The target is the ribosome-associated translation inhibitor RaiA from Pseudomonadaceae.

Target sequence: MQILVNSNHSVDVTSSLEEHVKATVESELERFDDQLTRVEVHLNDENSGKSGPQDKRCQMEARVKGHEPISTSHKADSLNLAIDGCAEKLSHALAHALDKKLNHH

Starting nanobody, numbered sequentially along the chain: QVQLVETGGGLVQAGGSLRLSCVASGGDFRINEMGWFRQAPGKERDFVAGILYKRGYIYYQDSVKGRFTISRDNAKNTVYLQMNSLKPEDTAVYYCKAVVRGRGGGYGSSKVWGRGTLVTVSS

In silico complex, binder last:
């Protein structure tokens, strides 16, 4: 699967942050790799640098072969926690959508 | 149930070294990823280093590249963080994280965090 990482201008996407995001998505979604073409990741700091609880946001959209795209989002106190929670939600949404298609008698 | 236990934290002088260990145990599981995070007082929890188990890909935060080395021992379900050339800004609680999958599960992965181990680097 291809993984694209984007942000608004309130979040600076360093090479290390991009590597961490890609590795997290790869780890969480590894069992769906054959069914995914692309995962788009969007990072945002909703308080624009002001302190506040759960002010970091991650949104992910998975492009699934033969299925409509699946999107999730997660807010947390840090970008790392937002990324982690967002990837977990996406994994569960994919399992729910795709494992039902694979269940046979 | 999977548990992570970190060891090896402590007080060290600037320029010194520490080696952290994280052992994963409990239940029937497969590890997809292990890594280290840290949280300094008043700051958010930041990524430090990680390993993808399937491919063996290793990745680091820019600020620790060349000073820290992550490694694993698959037979012991253990990951290590060798921390060299420590600086006062490395002072934090270091947390181990694992992404694991239960045997035969149809769901995605589960995330497990350790309790953390304190590293203090004095001037």
């Amino acid at each position: 699967m291809q993984i694209l990482v984007n942000s608004n201008h309130s979040v600076d996407v360093t090479s290390s942050l991009e590597e961490h995001v890609k590795a997290t998505v790869e780890s969480e979604l590894e069992r769906f790799d054959d069914q995914l073409t692309r995962v788009e990741v969007h990072l945002n700091d909703e308080n624009s640098g002001k302190s506040g609880p759960q002010d970091k946001r991650c949104q992910m959209e998975a492009r699934v072969k033969g299925h409509e795209p699946i999107s999730t989002s997660h807010k947390a106190d840090s970008l790392n926690l937002a990324i982690d929670g967002c990837a977990e939600k996406l994994s569960h949404a994919l399992a729910h959508a795709l494992d039902k298609k694979l269940n046979h008698h | 149930q999977v548990q992570l236990v970190e060891t090896g934290g402590g007080l060290v002088q600037a320029g010194g070294s520490l080696r952290l260990s994280c052992v994963a145990s409990g239940g029937d599981f497969r590890i997809n990823e292990m890594g280290w995070f840290r949280q300094a007082p008043g700051k958010e929890r930041d990524f430090v280093a990680g390993i993808l188990y399937k491919r063996g890909y290793i990745y680091y935060q820019d600020s620790v590249k060349g000073r820290f080395t992550i490694s694993r021992d698959n037979a012991k379900n253990t990951v290590y963080l060798q921390m060299n050339s420590l600086k006062p800004e490395d002072t934090a609680v270091y947390y181990c994280k694992a992404v694991v999958r239960g045997r035969g599960g149809g769901y995605g992965s589960s995330k497990v965090w350790g309790r953390g181990t304190l590293v203090t680097v004095s001037s």

All complexes described here are computer models, and every binding outcome is a prediction from them rather than a measurement.

## Mutant 1

Leu52Arg, in CDR2, is predicted to impair binding. The leucine rests against the target's helical Ala23, Glu26 and Ser27, whereas the mutant cannot be placed reliably. A long, charged side chain probably suits this close-fitting spot poorly, despite the nearby glutamate. The starting design remains the incumbent.

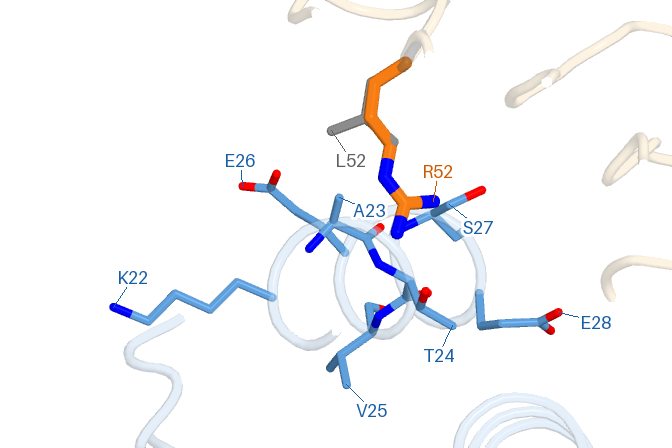
Leu52Arg is overlaid on the earlier pose, with the old side chain gray, the new one orange and target residues Lys22 to Glu28 blue. Dashes in these pictures mark polar contacts in a single prediction; the description keeps to bonds found in a majority of the models.

## Mutant 2

Tyr59Arg/Ser109Ala is a poorer predicted binder and is discarded. In the incumbent, Tyr59 of CDR2 covers target His20 and Ala23, while Ser109 of CDR3 only grazes target Glu28. The mutant's pose is uncertain. Losing the aromatic ring is the likelier cause, but neither replacement is isolated.

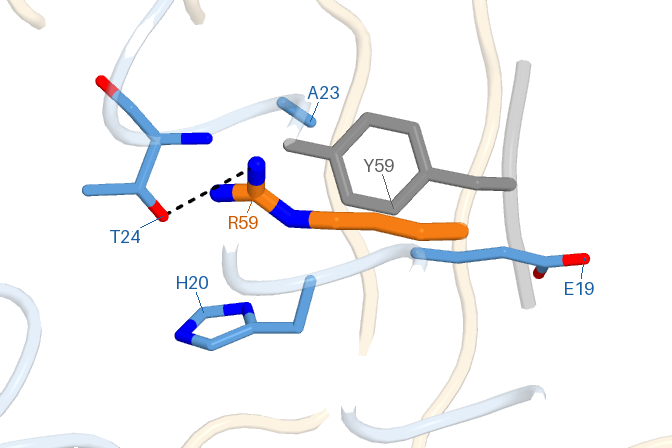
Tyr59Arg is shown with target Glu19, His20, Ala23 and Thr24.

## Mutant 3

Tyr59Arg/Gly106Ser is expected to reduce affinity and is dropped. Gly106 in CDR3 has only marginal contact with target Arg31, and again no dependable pose emerges. The replacement shared with mutant 2 casts suspicion on Arg59, without proving it responsible.

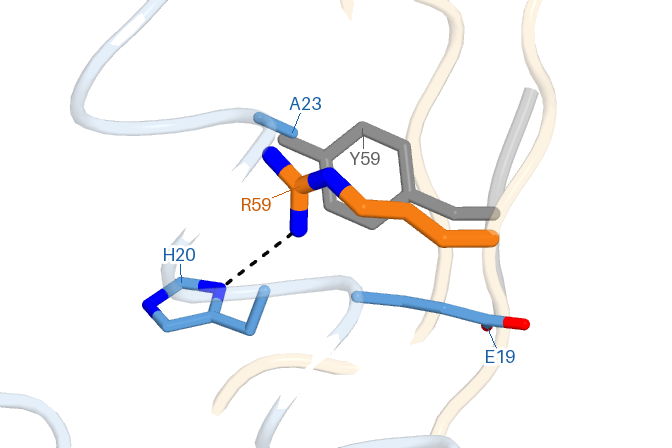
Tyr59Arg is shown beside target Glu19, His20 and Ala23.

## Mutant 4

Lys111Asp, in CDR3, is computed to be unfavorable and is not kept. The lysine forms salt bridges with target Glu28 and Glu88, and lies against Asp84, hydrogen bonding to its backbone. Aspartate would face repulsion from this acidic cluster, which may explain why the mutant has no reliable placement.

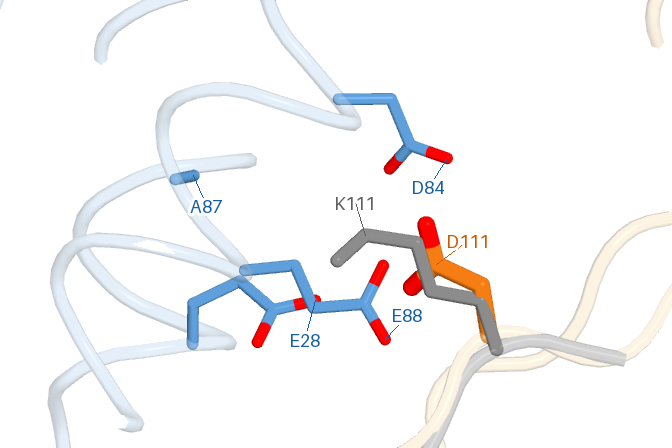
Lys111Asp is overlaid on the earlier pose near target Glu28, Asp84, Ala87 and Glu88.

## Mutant 5

Leu52Ala/Tyr59Ala is expected to hurt binding, so the incumbent stands. These CDR2 side chains together cover the target helix from His20 to Ser27. Trimming both to methyl groups presumably sacrifices buried surface, although the resulting pose is too uncertain to interpret.

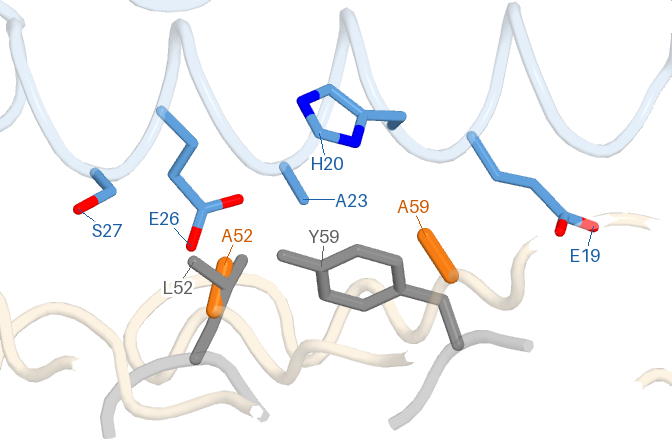
Leu52Ala/Tyr59Ala is shown with target Glu19, His20, Ala23, Glu26 and Ser27.

## Mutant 6

Tyr57Arg, in CDR2, is predicted to improve binding and becomes the incumbent. The tyrosine scarcely reaches target Glu19, whereas arginine lies along target Glu26 and takes over the salt bridge from binder Arg55. Framework Phe47 gains contacts with target Ser16, Glu19 and Ala23, while binder Tyr59 leaves target His20 and binder Asp62 loses its backbone hydrogen bond to Ser16. The benefit may reflect this wider resettling.

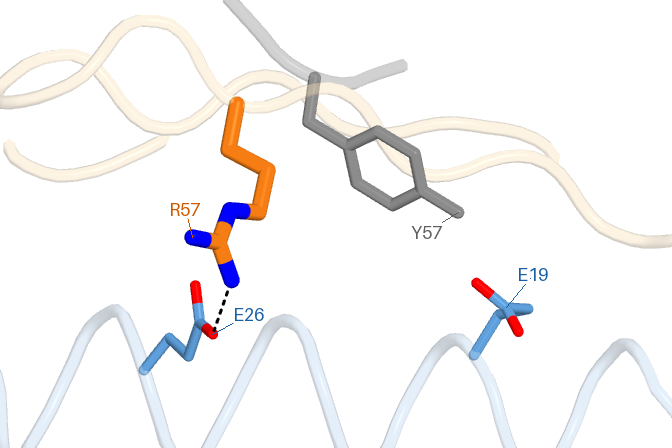
Tyr57Arg is shown with target Glu19 and Glu26.

## Mutant 7

Arg57Asn is expected to enhance affinity further and is carried forward. Asparagine makes no persistent contact with the target, but binder Arg55 recovers its salt bridge to Glu26. Binder Phe47 and Leu52 lose contact with target Ala23. The contacts do not clearly explain the gain, though relief of competition between neighboring arginines is plausible.

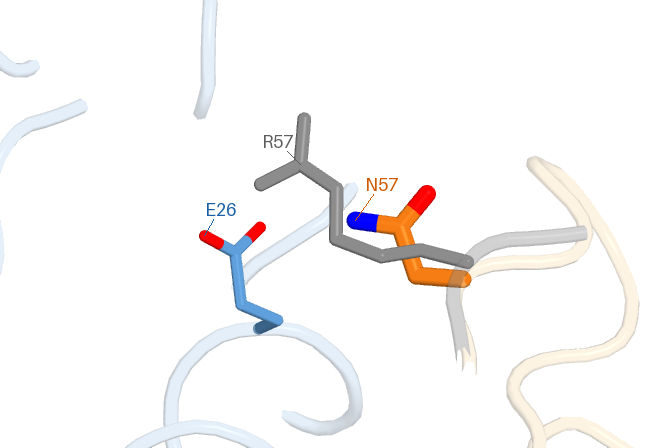
Arg57Asn is shown near target Glu26.

## Mutant 8

Arg55Asn, in CDR2, leaves predicted binding about the same and is not adopted. Salt bridges to target Glu26 and Asp33 give way to a hydrogen bond with Glu26, while binder Leu52 regains target Ala23. Such ion pairs may offer little net benefit when they compete with water.

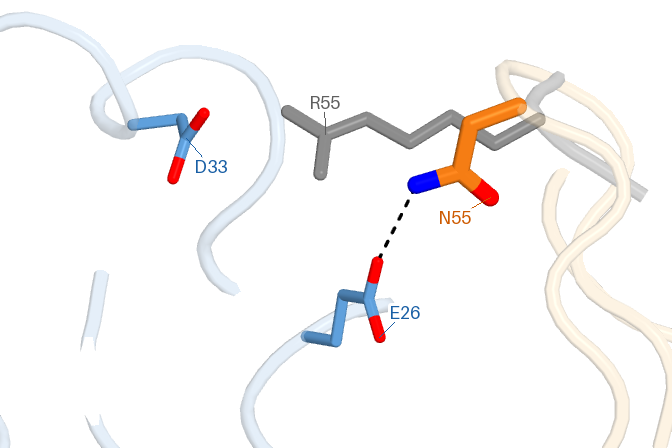
Arg55Asn is shown with target Glu26 and Asp33.

## Mutant 9

Tyr107Gln, in CDR3, is computed to be neutral, and the incumbent stays. Tyrosine leans against target Arg31 and Ala95 and hydrogen bonds to Asp99, whereas glutamine merely brushes Arg31. Binder Arg55 also loses its bridge to target Glu26. The ring's contacts apparently contribute little.

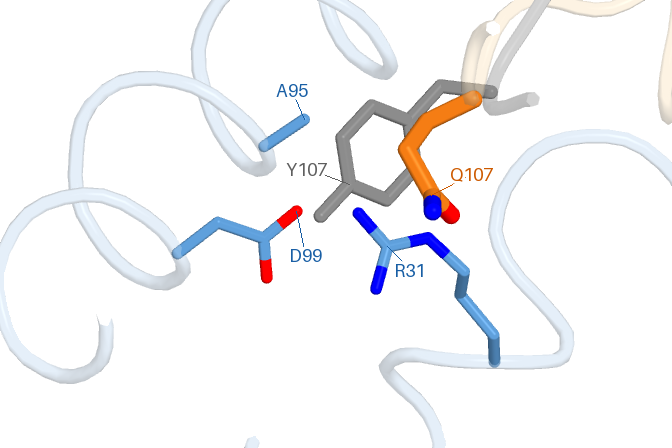
Tyr107Gln is shown with target Arg31, Ala95 and Asp99.

## Mutant 10

Lys97Tyr/Tyr107Asn, both in CDR3, has little effect on expected affinity and is set aside. Neither new residue holds a target contact, so the Lys97 salt bridge to target Asp84 disappears along with the Tyr107 interactions. Binder Lys111 trades its bridges to target Glu28 and Glu88 for a hydrogen bond to His20, and framework Phe37 gains target Asn80. The contacts do not explain why so many losses are tolerated.

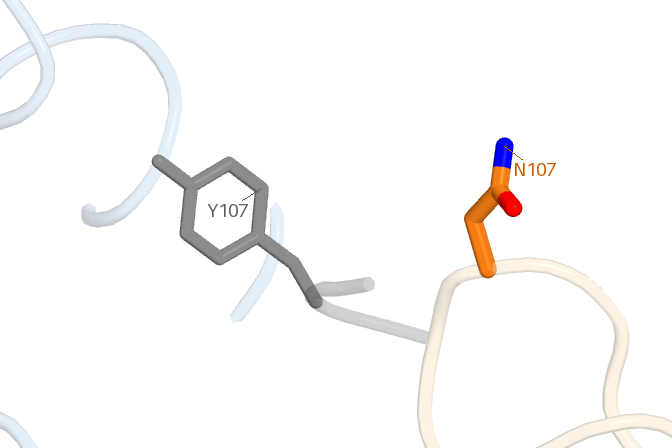
Tyr107Asn is shown with the old binder overlaid on the new pose and no target residue near enough to draw.

## Mutant 11

Asn32Leu/Glu33Leu, in CDR1, is a better predicted binder and becomes the incumbent. Asn32 only skims target Ser27 and Glu30, while Leu32 settles against Ser27. Leu33 retains the glutamate's contact with Ser27 and adds Ala23. These small target residues plausibly leave room for nonpolar side chains, and removing a negative charge near an acidic helix may also help. The individual contributions are unresolved.

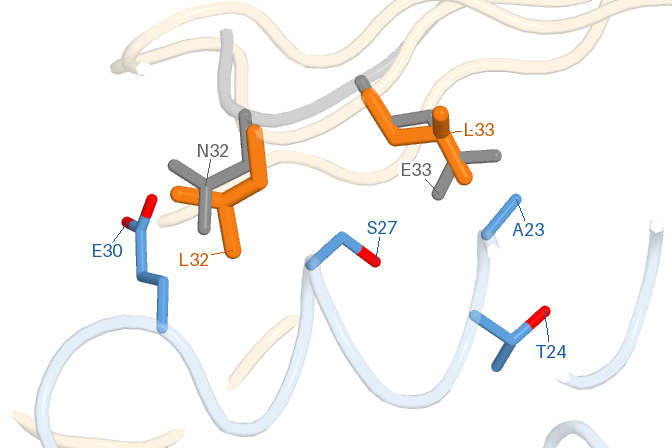
Asn32Leu/Glu33Leu is shown with target Ala23, Thr24, Ser27 and Glu30.

## Mutant 12

Ser109Thr is expected to neither help nor hurt and is not retained. Serine in this CDR3 position now hydrogen bonds to target Glu28. Threonine preserves the bond and adds nonpolar contact with the same residue, to no evident advantage.

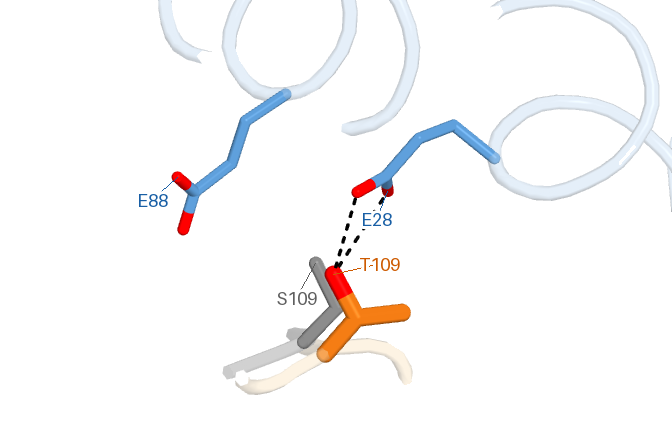
Ser109Thr is shown with target Glu28 and Glu88.

## Mutant 13

Ser109Leu/Lys111Ser is a comparable predicted binder, leaving the incumbent in place. Leu109 lies against target Glu28 without the hydrogen bond, and Ser111 offers a hydrogen bond to Glu88 in place of the lysine's salt bridges. Binder Val99 gains contact with target Glu28, while binder Leu52 and Asn57 lose their current contacts with Glu26. Position 111 thus seems able to do without a positive charge.

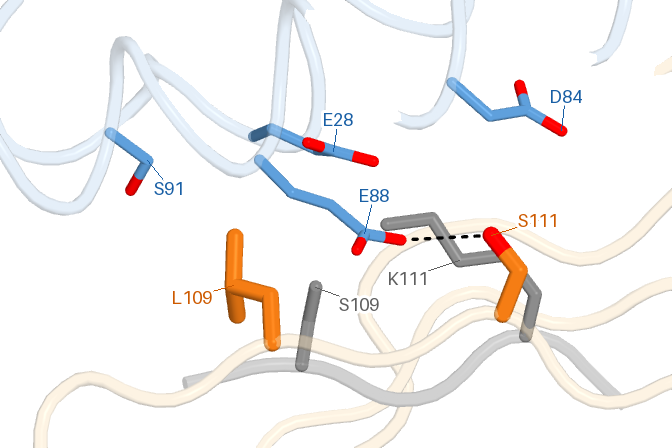
Ser109Leu/Lys111Ser is shown with target Glu28, Asp84, Glu88 and Ser91.

## Mutant 14

Tyr59Trp leaves computed affinity essentially unchanged and is not kept. The tyrosine now covers target Lys22 and Ala23 and hydrogen bonds to Glu26. Tryptophan spreads across these and Glu19 but lacks the hydrogen bond, and binder Leu52 and Asn57 disengage from Glu26. Broader coverage may simply offset those losses.

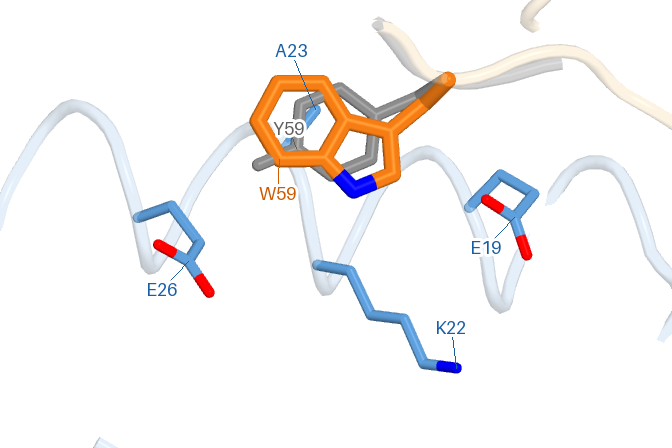
Tyr59Trp is shown with target Glu19, Lys22, Ala23 and Glu26.

## Mutant 15

Ser109Tyr is predicted to impair binding severely and is rejected. Tyrosine preserves a hydrogen bond to target Glu28 and also rests against it, with modest rearrangements around target Ser15, Glu26 and Asp84. These contacts do not account for so large a penalty. Since threonine and, in a double mutant, leucine are tolerated, the ring may be too bulky for this part of CDR3.

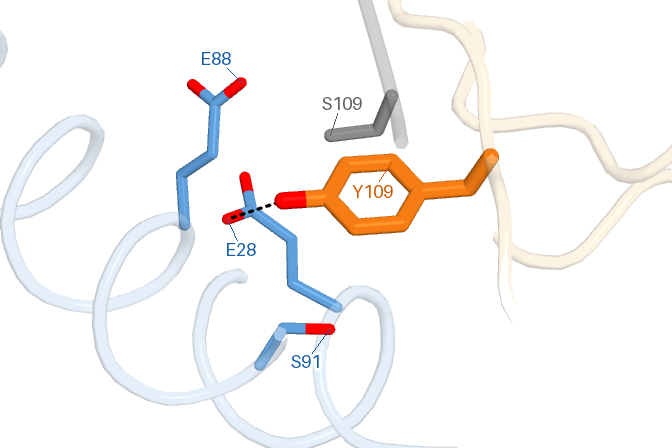
Ser109Tyr is shown with target Glu28, Glu88 and Ser91.

## Mutant 16

Gly108Arg/Lys111Tyr, in CDR3, is computed to be favorable and becomes the incumbent. Gly108 hardly meets target His92, whereas arginine extends along His92 and Glu88, forming a salt bridge with the latter. Tyr111 gives up the lysine's salt bridges but covers target Thr24, Asp84 and Glu88 and hydrogen bonds to Glu28. Binder Arg55 gains contact with target Glu30, and Asn57 loses its bond to Glu26. The pair plausibly maintains charge pairing while burying more surface, though neither replacement can be credited alone.

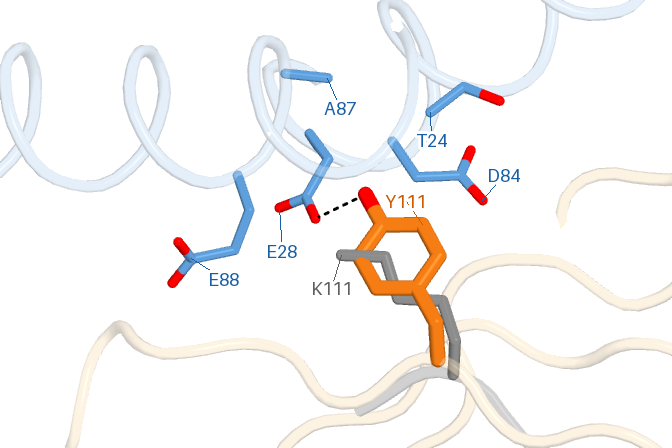
Lys111Tyr is shown with target Thr24, Glu28, Asp84, Ala87 and Glu88.

## Mutant 17

Lys54Arg/Tyr107Gly makes no appreciable difference to predicted binding and is not adopted. In CDR2, Arg54 turns a glancing contact with target Glu30 into a salt bridge, while Gly107 forfeits target Arg31, Ala95 and Asp99. The effects could cancel, but mutants 9 and 10 already suggest that Tyr107 is dispensable.

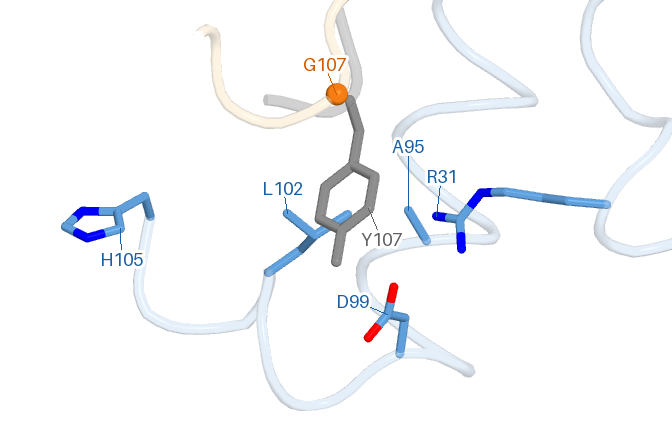
Tyr107Gly is shown with target Arg31, Ala95, Asp99, Leu102 and His105.

## Final design and target preferences

The best design is mutant 16, which carries Asn32Leu/Glu33Leu/Tyr57Asn/Gly108Arg/Lys111Tyr. It is a far better predicted binder than the start, and its interface is modeled with confidence.

Final sequence: QVQLVETGGGLVQAGGSLRLSCVASGGDFRILLMGWFRQAPGKERDFVAGILYKRGNIYYQDSVKGRFTISRDNAKNTVYLQMNSLKPEDTAVYYCKAVVRGRGGGYRSSYVWGRGTLVTVSS

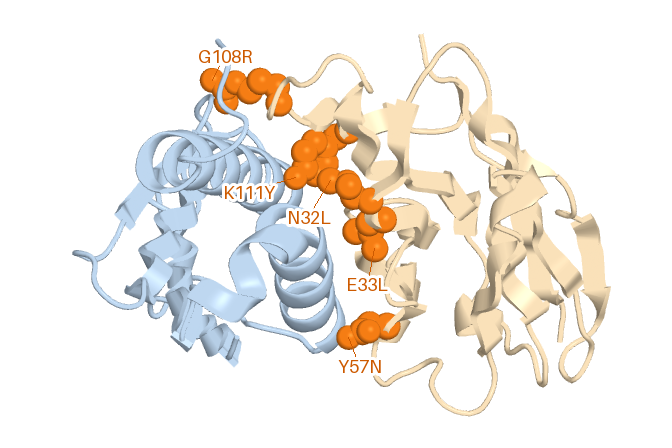
The final complex is shown with the target pale blue, the binder pale orange and side chains that differ from the start as orange spheres.

The predictions favor nonpolar coverage of the target helix around His20, Ala23 and Ser27. Leucines at binder positions 32, 33 and 52 and an aromatic residue at 59 supply this, supported by framework Phe37 and Phe47. At nearby position 57, asparagine is preferred to arginine or tyrosine despite making no lasting contact in the final model.

Against the target's acidic Glu28, Asp84 and Glu88, the models favor binder Arg108 together with Tyr111, combining positive charge, aromatic surface and a hydrogen bond donor. Serine or threonine suffices at 109. The contacts of binder Arg55, Lys97 and Tyr107 appear negotiable, and an added salt bridge does not guarantee a predicted gain.

The predictions argue against arginine at binder position 52, aspartate at 111 and especially tyrosine at 109. Arginine or alanine at 59 is also disfavored, though only on the evidence of double mutants.